How does an antibody grip a surface where charged side chains, which are costly to pull out of water, lie among small nonpolar patches? That is the problem posed by this site of helices and loops on a putative translation initiation inhibitor of the yjgF family, from Pseudomonadota. Nothing here is measured: structures and outcomes alike are computed predictions.

Target: MYLAGQIAEDTDQDITGQTREVLGHIDCLLKEANSNKAHLLSVQIYISDMIHFPGMNAVWDSWVAEDNTPPRATVEAKLANPACLVEIVVIAAQRS

Starting antibody Fv: VH: QVQLVESGGGLIQPGGSLRLSCAASGFTDGSGSMSWVRQAPGKGLEWVSVIWTSGTISYADSVKGRFTISRDNSKNTLYLQMNSLRAEDTAVYYCARLDQYSLAMAYWGQGTLVTVSS VL: QSALTQPPSASGSPGQSVTISCTGTSSDIGGYNVVSWYQQHPGKAPKLMIYEVSKRPSGVPDRFSGSKSGNTASLTVSGLQAEDEADYYCSSLDFLSYTYVFGGGTKLTVL

Structure prediction before any mutation:
Amino acid sequence: MYLAGQIAEDTDQDITGQTREVLGHIDCLLKEANSNKAHLLSVQIYISDMIHFPGMNAVWDSWVAEDNTPPRATVEAKLANPACLVEIVVIAAQRS
Amino acid sequence: QVQLVESGGGLIQPGGSLRLSCAASGFTDGSGSMSWVRQAPGKGLEWVSVIWTSGTISYADSVKGRFTISRDNSKNTLYLQMNSLRAEDTAVYYCARLDQYSLAMAYWGQGTLVTVSS
Amino acid sequence: QSALTQPPSASGSPGQSVTISCTGTSSDIGGYNVVSWYQQHPGKAPKLMIYEVSKRPSGVPDRFSGSKSGNTASLTVSGLQAEDEADYYCSSLDFLSYTYVFGGGTKLTVL
């Protein structure tokens, strides 16, 4: 199962706020697809500037499932909306 | 009805070892990052260590190399192995659970007293 | 890793407002919006009062408010009540060292 890239709607937040919102969107979408973050297979993270990495990573480290840390790549990229600091794309297994 | 309960405190001589436990119950939002925070008698709060849900670990400089944080996910129990104890380690040790998103210590136990004295 | 700087004491009369400051560095208070404030009554565990600089957990009255500017965070307690008499600690994550840091604490007295 492939989710569209997730971004924050409230772009006035700093990187920690935007990452929280994005991960919250992912939680909701996984639940709708009868899945959860424990079934993540792959994670791609785009941040607008590497200065955001520590803030994004702190939220991520607290959010991941304790028994499944998925493969993750984080790269710097110019995002479509310049106010977006982070975009996350996930692949997850569905539950039978 | 979430609850954090610390145990394993007591009186120990300098150079000795203790292992603290913190049992977590009633949490329905999955596992969270867990932290130890201590408070010497009459003093302020001092952060000791955190284990993030990802398994990443950080320590305060004052305990690095002497203390080891660990977690048994199957038992919902956090541990602090304290070695080479010193008088300045005397404190009430609190277990805290971070909120999954805000990185704040949202839930606290009542603490367990560790006294390091001859 | 230095403690964040708080005044050791603060006081006000019932119904008044008191502001407690918390000064750190650009790597902790000045870094991201992850400042929190804790209230501690004698003999009790700390209680989270403010998170993400200015947000209140459920059950915390709106007379507790938080803000920050640069490397200084502030907790304002308005409409002081006797039960507000406690120790108050600020805290932040230091993003360079990936460690938490607390302020030294402020004893708030309601006169």

Numbering is sequential along each chain. Binder residues always carry VH or VL, and residues without a prefix belong to the target.

## Mutant 1

Problem: In CDR-H2, VH S54 hydrogen-bonds to D61 through both side chain and backbone. In CDR-L1, VL N33 rests against D14 and makes a backbone hydrogen bond to it. What do VH S54->A and VL N33->F do?

Solution: The mutant ranks far worse than the starting design and has no reliable pose. Losing the hydroxyl that bonds to D61 is a plausible cause, but so is placing a ring beside D14.

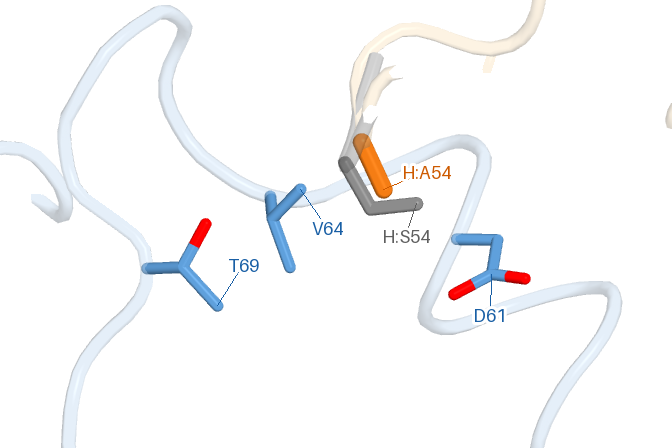
VH S54->A near D61, V64 and T69, with the old side chain gray, the new one orange and target residues blue. The close-ups each come from a single predicted structure, whose polar contacts are dashed; the discussion ignores those that don't recur across predictions.

## Mutant 2

Problem: VH S54->R offers its partner D61 a positive charge, while VL L93->F enlarges a CDR-L3 residue that grazes A58. How does the pair fare?

Solution: It scores far below the start, and its placement is uncertain. Arginine may be too long for the space serine occupies, though the phenylalanine could also contribute.

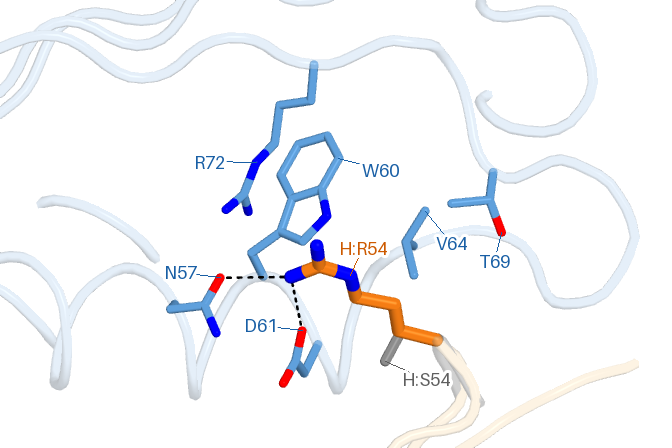
VH S54->R with N57, W60, D61, V64, T69 and R72.

## Mutant 3

Problem: VH S31, in CDR-H1, hydrogen-bonds to E66. What if VH S31->D accompanies VL L93->F, at the fringe of A58?

Solution: This ranks worse than the start, again without a dependable pose. Repulsion between aspartate and E66 is a reasonable guess that cannot be separated from the VL mutation.

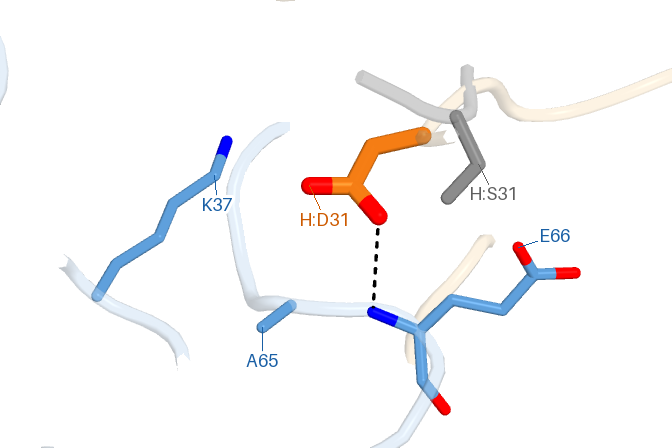
VH S31->D with K37, A65 and E66.

## Mutant 4

Problem: VH W52 lies against D61 and S62. In CDR-H3, VH Y101 contacts R20, L23 and W63, and hydrogen-bonds to D27 and, by its backbone, R20. What follows from VH W52->F and VH Y101->L?

Solution: The mutant scores above the start, and both mutations are carried forward. Phenylalanine keeps the same partners. Leucine retains R20 and W63 without either hydrogen bond, and VH Q100 loses a bond to K37. Smaller nonpolar groups seem sufficient here.

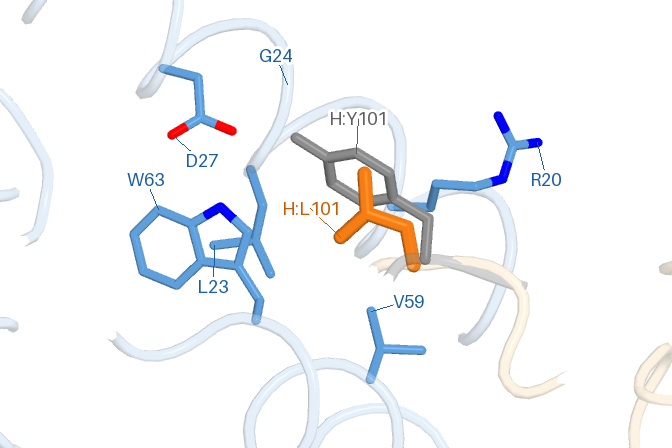
VH Y101->L among R20, L23, D27 and W63.

## Mutant 5

Problem: VH G30 skims E66, VH S54 bonds to D61, and VH L103 covers A58 and V59. How do VH G30->L, VH S54->N and VH L103->N compare with the best design so far?

Solution: They rank far worse, with no trustworthy pose. Asparagine may fit D61 less neatly than serine and suit the nonpolar A58 and V59 less than leucine, but no single mutation can be blamed.

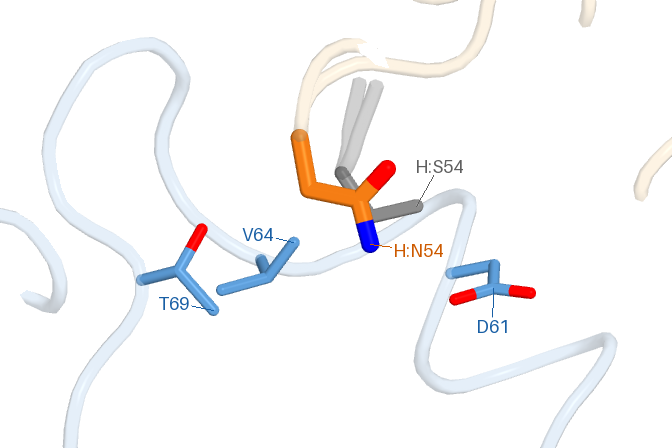
VH S54->N, laid onto the earlier design's pose, near D61, V64 and T69.

## Mutant 6

Problem: VH Q100 touches W63 and makes a backbone hydrogen bond to S62. In CDR-L3, VL Y98 sits on A58 and bonds to D61. What comes of VH Q100->W with VL Y98->S?

Solution: The pair scores below the best design so far. Tryptophan reaches L23, V59, S62 and W63, but VH L101 loses W63 and the serine makes no lasting contact. The added packing probably fails to repay those losses.

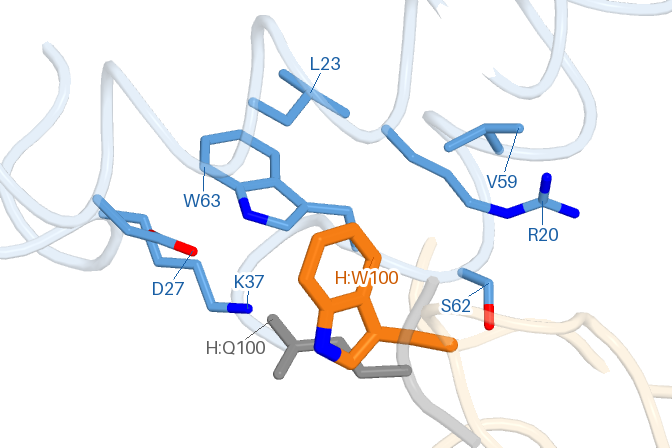
VH Q100->W with L23, V59, S62 and W63.

## Mutant 7

Problem: VL Y32 leans on I15, T16 and G55 and hydrogen-bonds to the I51 backbone. What does VL Y32->K do?

Solution: It ranks worse. Lysine only brushes D14, and although VL F95 and VH Q100 gain contacts, a flexible charged chain seems a poor substitute for a broad ring.

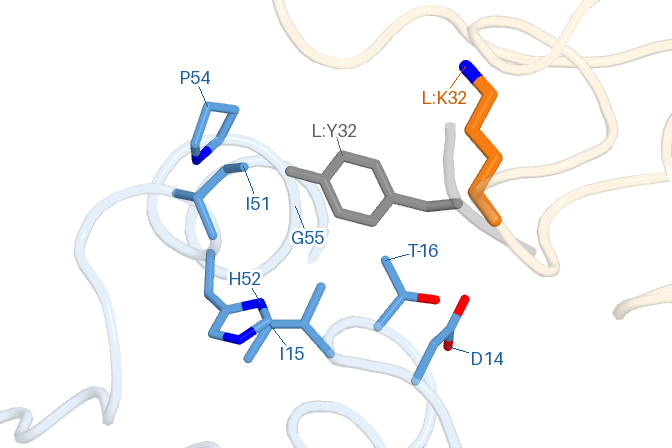
VL Y32->K with D14, I15, T16, I51 and G55.

## Mutant 8

Problem: VH Q100 meets S62 and W63, while VL F95, in CDR-L3, covers P54 and G55. Where do VH Q100->P and VL F95->M place the design?

Solution: It ranks better, and both mutations stay. Proline keeps the backbone bond to S62, and methionine adds A58 to the earlier contacts. VH R71 settles against E66, while VL Y32 loses its bond to I51. Proline may stiffen the loop, or methionine may follow the helix more closely.

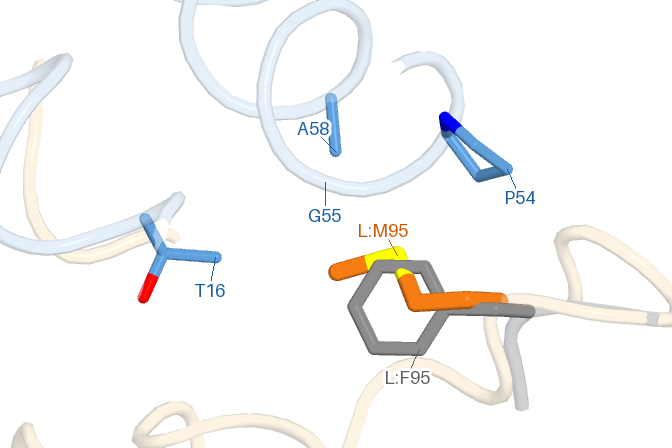
VL F95->M with T16, P54, G55 and A58.

## Mutant 9

Problem: VL N33 touches D14 and bonds to it through the backbone. What is the effect of VL N33->D?

Solution: The mutant scores above the best design so far and replaces it. Aspartate keeps both contacts and adds a backbone hydrogen bond to R20, while VH G32 gains one to E66. These gains apparently outweigh having a negative charge close to D14.

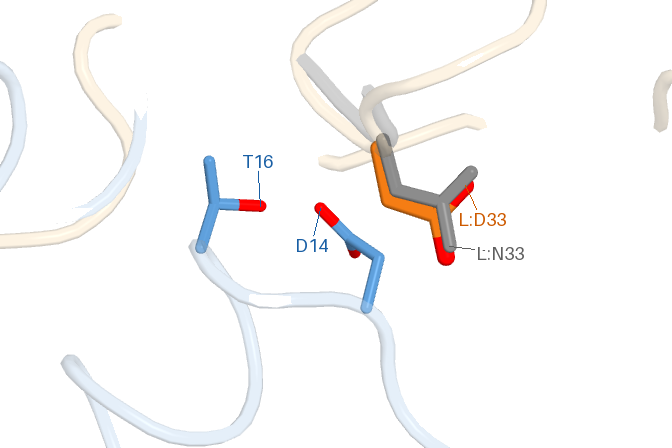
VL N33->D beside D14 and T16.

## Mutant 10

Problem: VH S31 bonds to E66 by side chain and backbone, VH L98 grazes S62, and VL Y98 spans A58 and D61. What about VH S31->I, VH L98->M and VL Y98->F?

Solution: Together they rank worse. Isoleucine keeps only the backbone bond, methionine finds no stable partner, and phenylalanine holds A58 without bonding to D61. VH T53 and VH S102 also lose hydrogen bonds. The missing tyrosine hydroxyl is a likely contributor, though it is not tested alone.

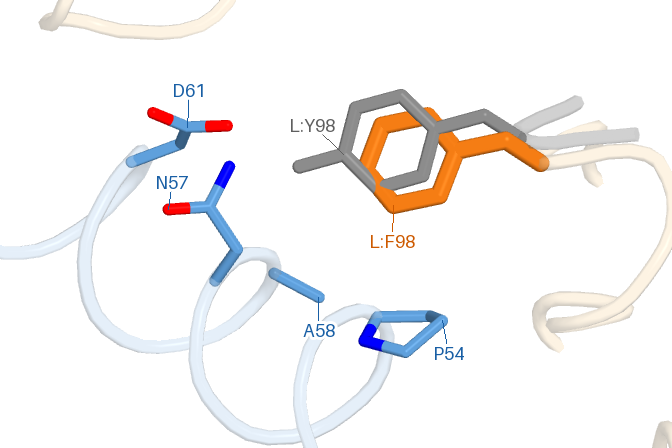
VL Y98->F with P54, N57, A58 and D61.

## Mutant 11

Problem: VH F52 lies across D61 and S62. How does a different ring, VH F52->H, compare?

Solution: Histidine scores below phenylalanine. It touches only D61, and backbone bonds vanish from VH S31 and VH G32 to E66 and from VH S102 to R20. A larger, less polar ring may help seat the neighboring loops.

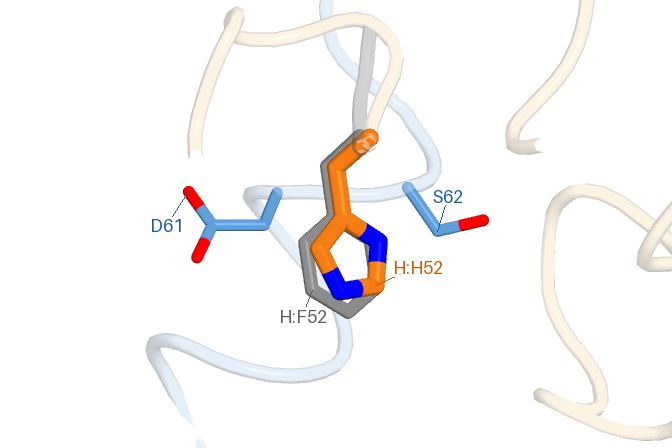
VH F52->H beside D61 and S62.

## Mutant 12

Problem: VH L101 now nestles against R20, L23 and W63, with a backbone bond to R20. What happens when VH L101->Y restores the starting residue?

Solution: The design ranks far worse. Tyrosine regains the bond to D27 but gives up L23, and VH S102 and VL D33 lose backbone bonds to R20. This single mutation shows that leucine is preferred in the present setting, probably because it fits without disturbing the contacts around R20.

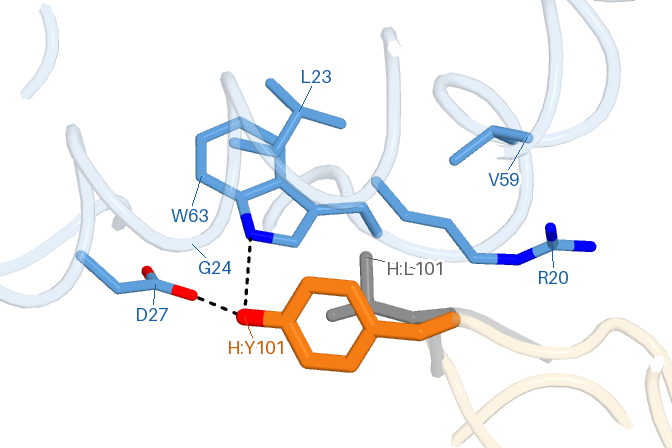
VH L101->Y among R20, L23, D27 and W63.

## Mutant 13

Problem: VH S31 bonds to E66, VH D99 skims S62, and VL V34 rests on T16. What results from VH S31->L, VH D99->E and VL V34->I?

Solution: The mutant ranks better, and all three are kept. Leucine retains the backbone bond to E66, glutamate has no persistent contact, and isoleucine stays on T16. VH S54 and VH T56 gain packing on V64 and D61 respectively, VH N73 shifts its bond to the E66 backbone, and VH S33 and VH T53 lose bonds to S62. These mixed changes do not clearly explain the gain.

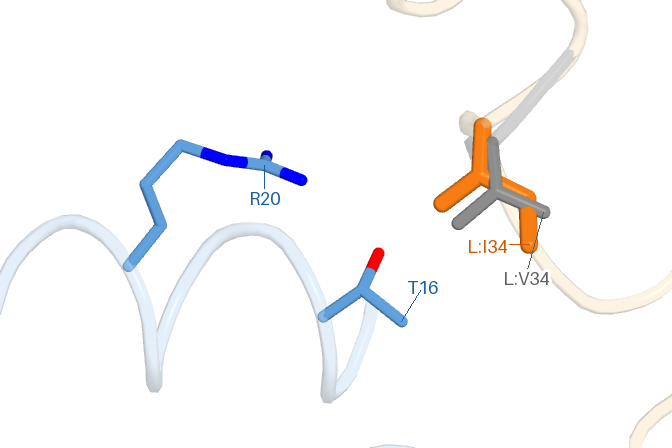
VL V34->I beside T16 and R20.

## Mutant 14

Problem: VH G30 brushes E66, VH F52 covers D61 and S62, and VL E52, in CDR-L2, forms a salt bridge with R20. How do VH G30->R, VH F52->N and VL E52->Q fare?

Solution: They score below the best design so far. Arginine gains a salt bridge with D67, but asparagine loses S62 and glutamine touches R20 without pairing charges. VH L31 and VH T53 also shed hydrogen bonds. The new bridge seems insufficient compensation.

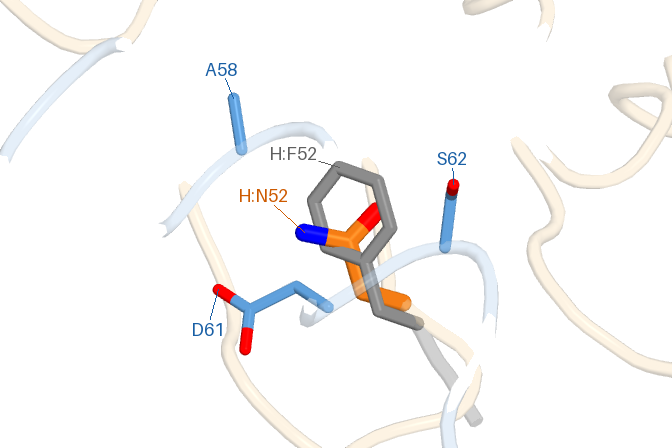
VH F52->N with A58, D61 and S62.

## Mutant 15

Problem: The VH G32 backbone bonds to E66, and the VH L101 side chain meets R20, L23 and W63. What do VH G32->N and VH L101->S bring?

Solution: The result ranks worse. Asparagine hardly reaches E66, and VH L31 loses its bond there too. Serine preserves backbone bonds to R20 and S62 but misses L23. Either a reshaped CDR-H1 or reduced nonpolar contact could be responsible.

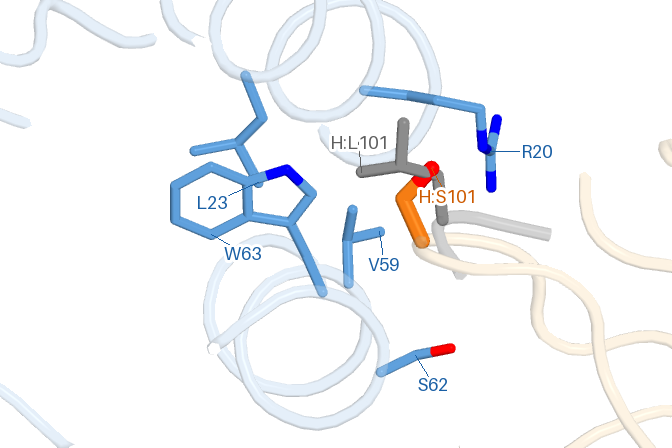
VH L101->S with R20, L23, V59, S62 and W63.

## Mutant 16

Problem: VH S102 lightly touches R20 and S62, while VL Y98 lies on A58 and bonds to its backbone and to D61. What follows from VH S102->W and VL Y98->N?

Solution: This pair scores below the best design so far. Tryptophan merely grazes S62, asparagine makes no consistent contact, and VL M95 loses P54. Removing the tyrosine is the likelier cost, in line with its other replacements.

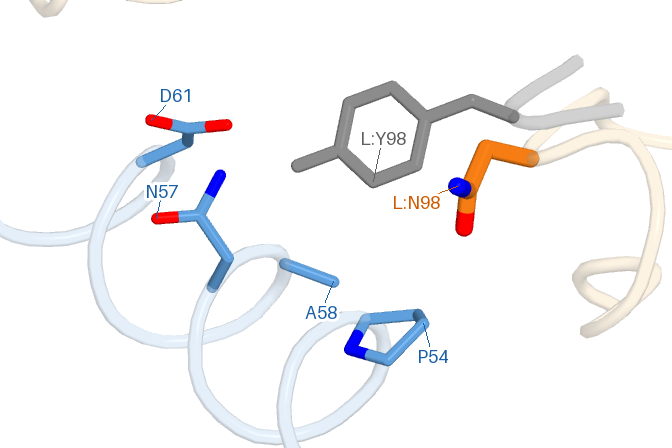
VL Y98->N with P54, N57, A58 and D61.

## Mutant 17

Problem: VL Y32 sits against I15 and T16, and VL E52 pairs with R20. Where do VL Y32->F and VL E52->R lead?

Solution: The mutant ranks far worse. Its pose differs, with phenylalanine on P54 and G55 and arginine on F53. Repulsion from R20 plausibly drives the move, though the lost hydroxyl may also matter.

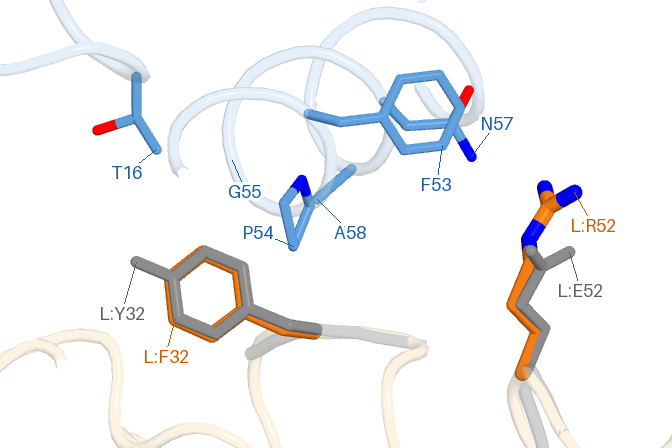
VL Y32->F and VL E52->R, with the old binder laid onto the new pose, near T16, F53, P54 and G55.

## What the target wants

The overall best is mutant 13, which ranks far better than the start. It carries VH S31->L, VH W52->F, VH D99->E, VH Q100->P, VH Y101->L, VL N33->D, VL V34->I and VL F95->M.

Final design: VH: QVQLVESGGGLIQPGGSLRLSCAASGFTDGLGSMSWVRQAPGKGLEWVSVIFTSGTISYADSVKGRFTISRDNSKNTLYLQMNSLRAEDTAVYYCARLEPLSLAMAYWGQGTLVTVSS VL: QSALTQPPSASGSPGQSVTISCTGTSSDIGGYDIVSWYQQHPGKAPKLMIYEVSKRPSGVPDRFSGSKSGNTASLTVSGLQAEDEADYYCSSLDMLSYTYVFGGGTKLTVL

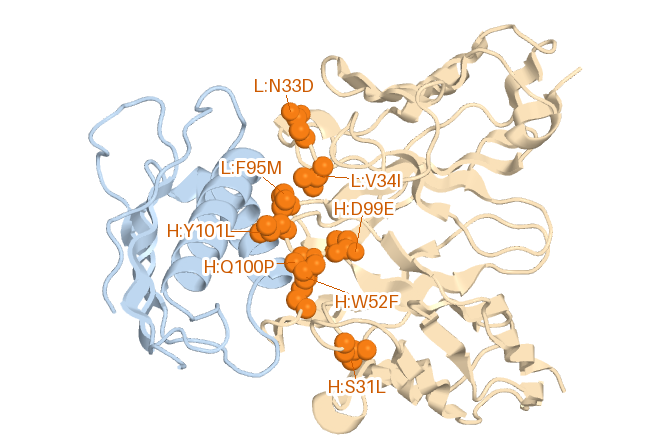
The final complex, with the target pale blue, the binder pale orange and side chains that differ from the start as orange spheres.

The predictions favor hydroxyl groups around D61, supplied by VH S54, VH T56 and VL Y98. Every mutant replacing VH S54 or VL Y98 ranks worse, although each includes other mutations. They also favor opposite charges at R20 and E66, from VL E52 and the framework residue VH R71, with the CDR-H1 backbone helping to hold E66.

For packing, the predictions favor leucine at VH 101 against R20, L23 and W63, phenylalanine at VH 52 over D61 and S62, and tyrosine at VL 32 on I15 and T16. Single mutations support each of these, as well as aspartate at VL 33 despite nearby D14. Proline at VH 100, methionine at VL 95 and the mutations of mutant 13 are supported only in combination.

The predictions argue against changing the small serine at VH 54, putting a positive charge opposite R20, or trading well-fitted rings and nonpolar side chains for polar ones. An extra hydrogen bond or salt bridge appears to be worth little if it unsettles the contacts already in place.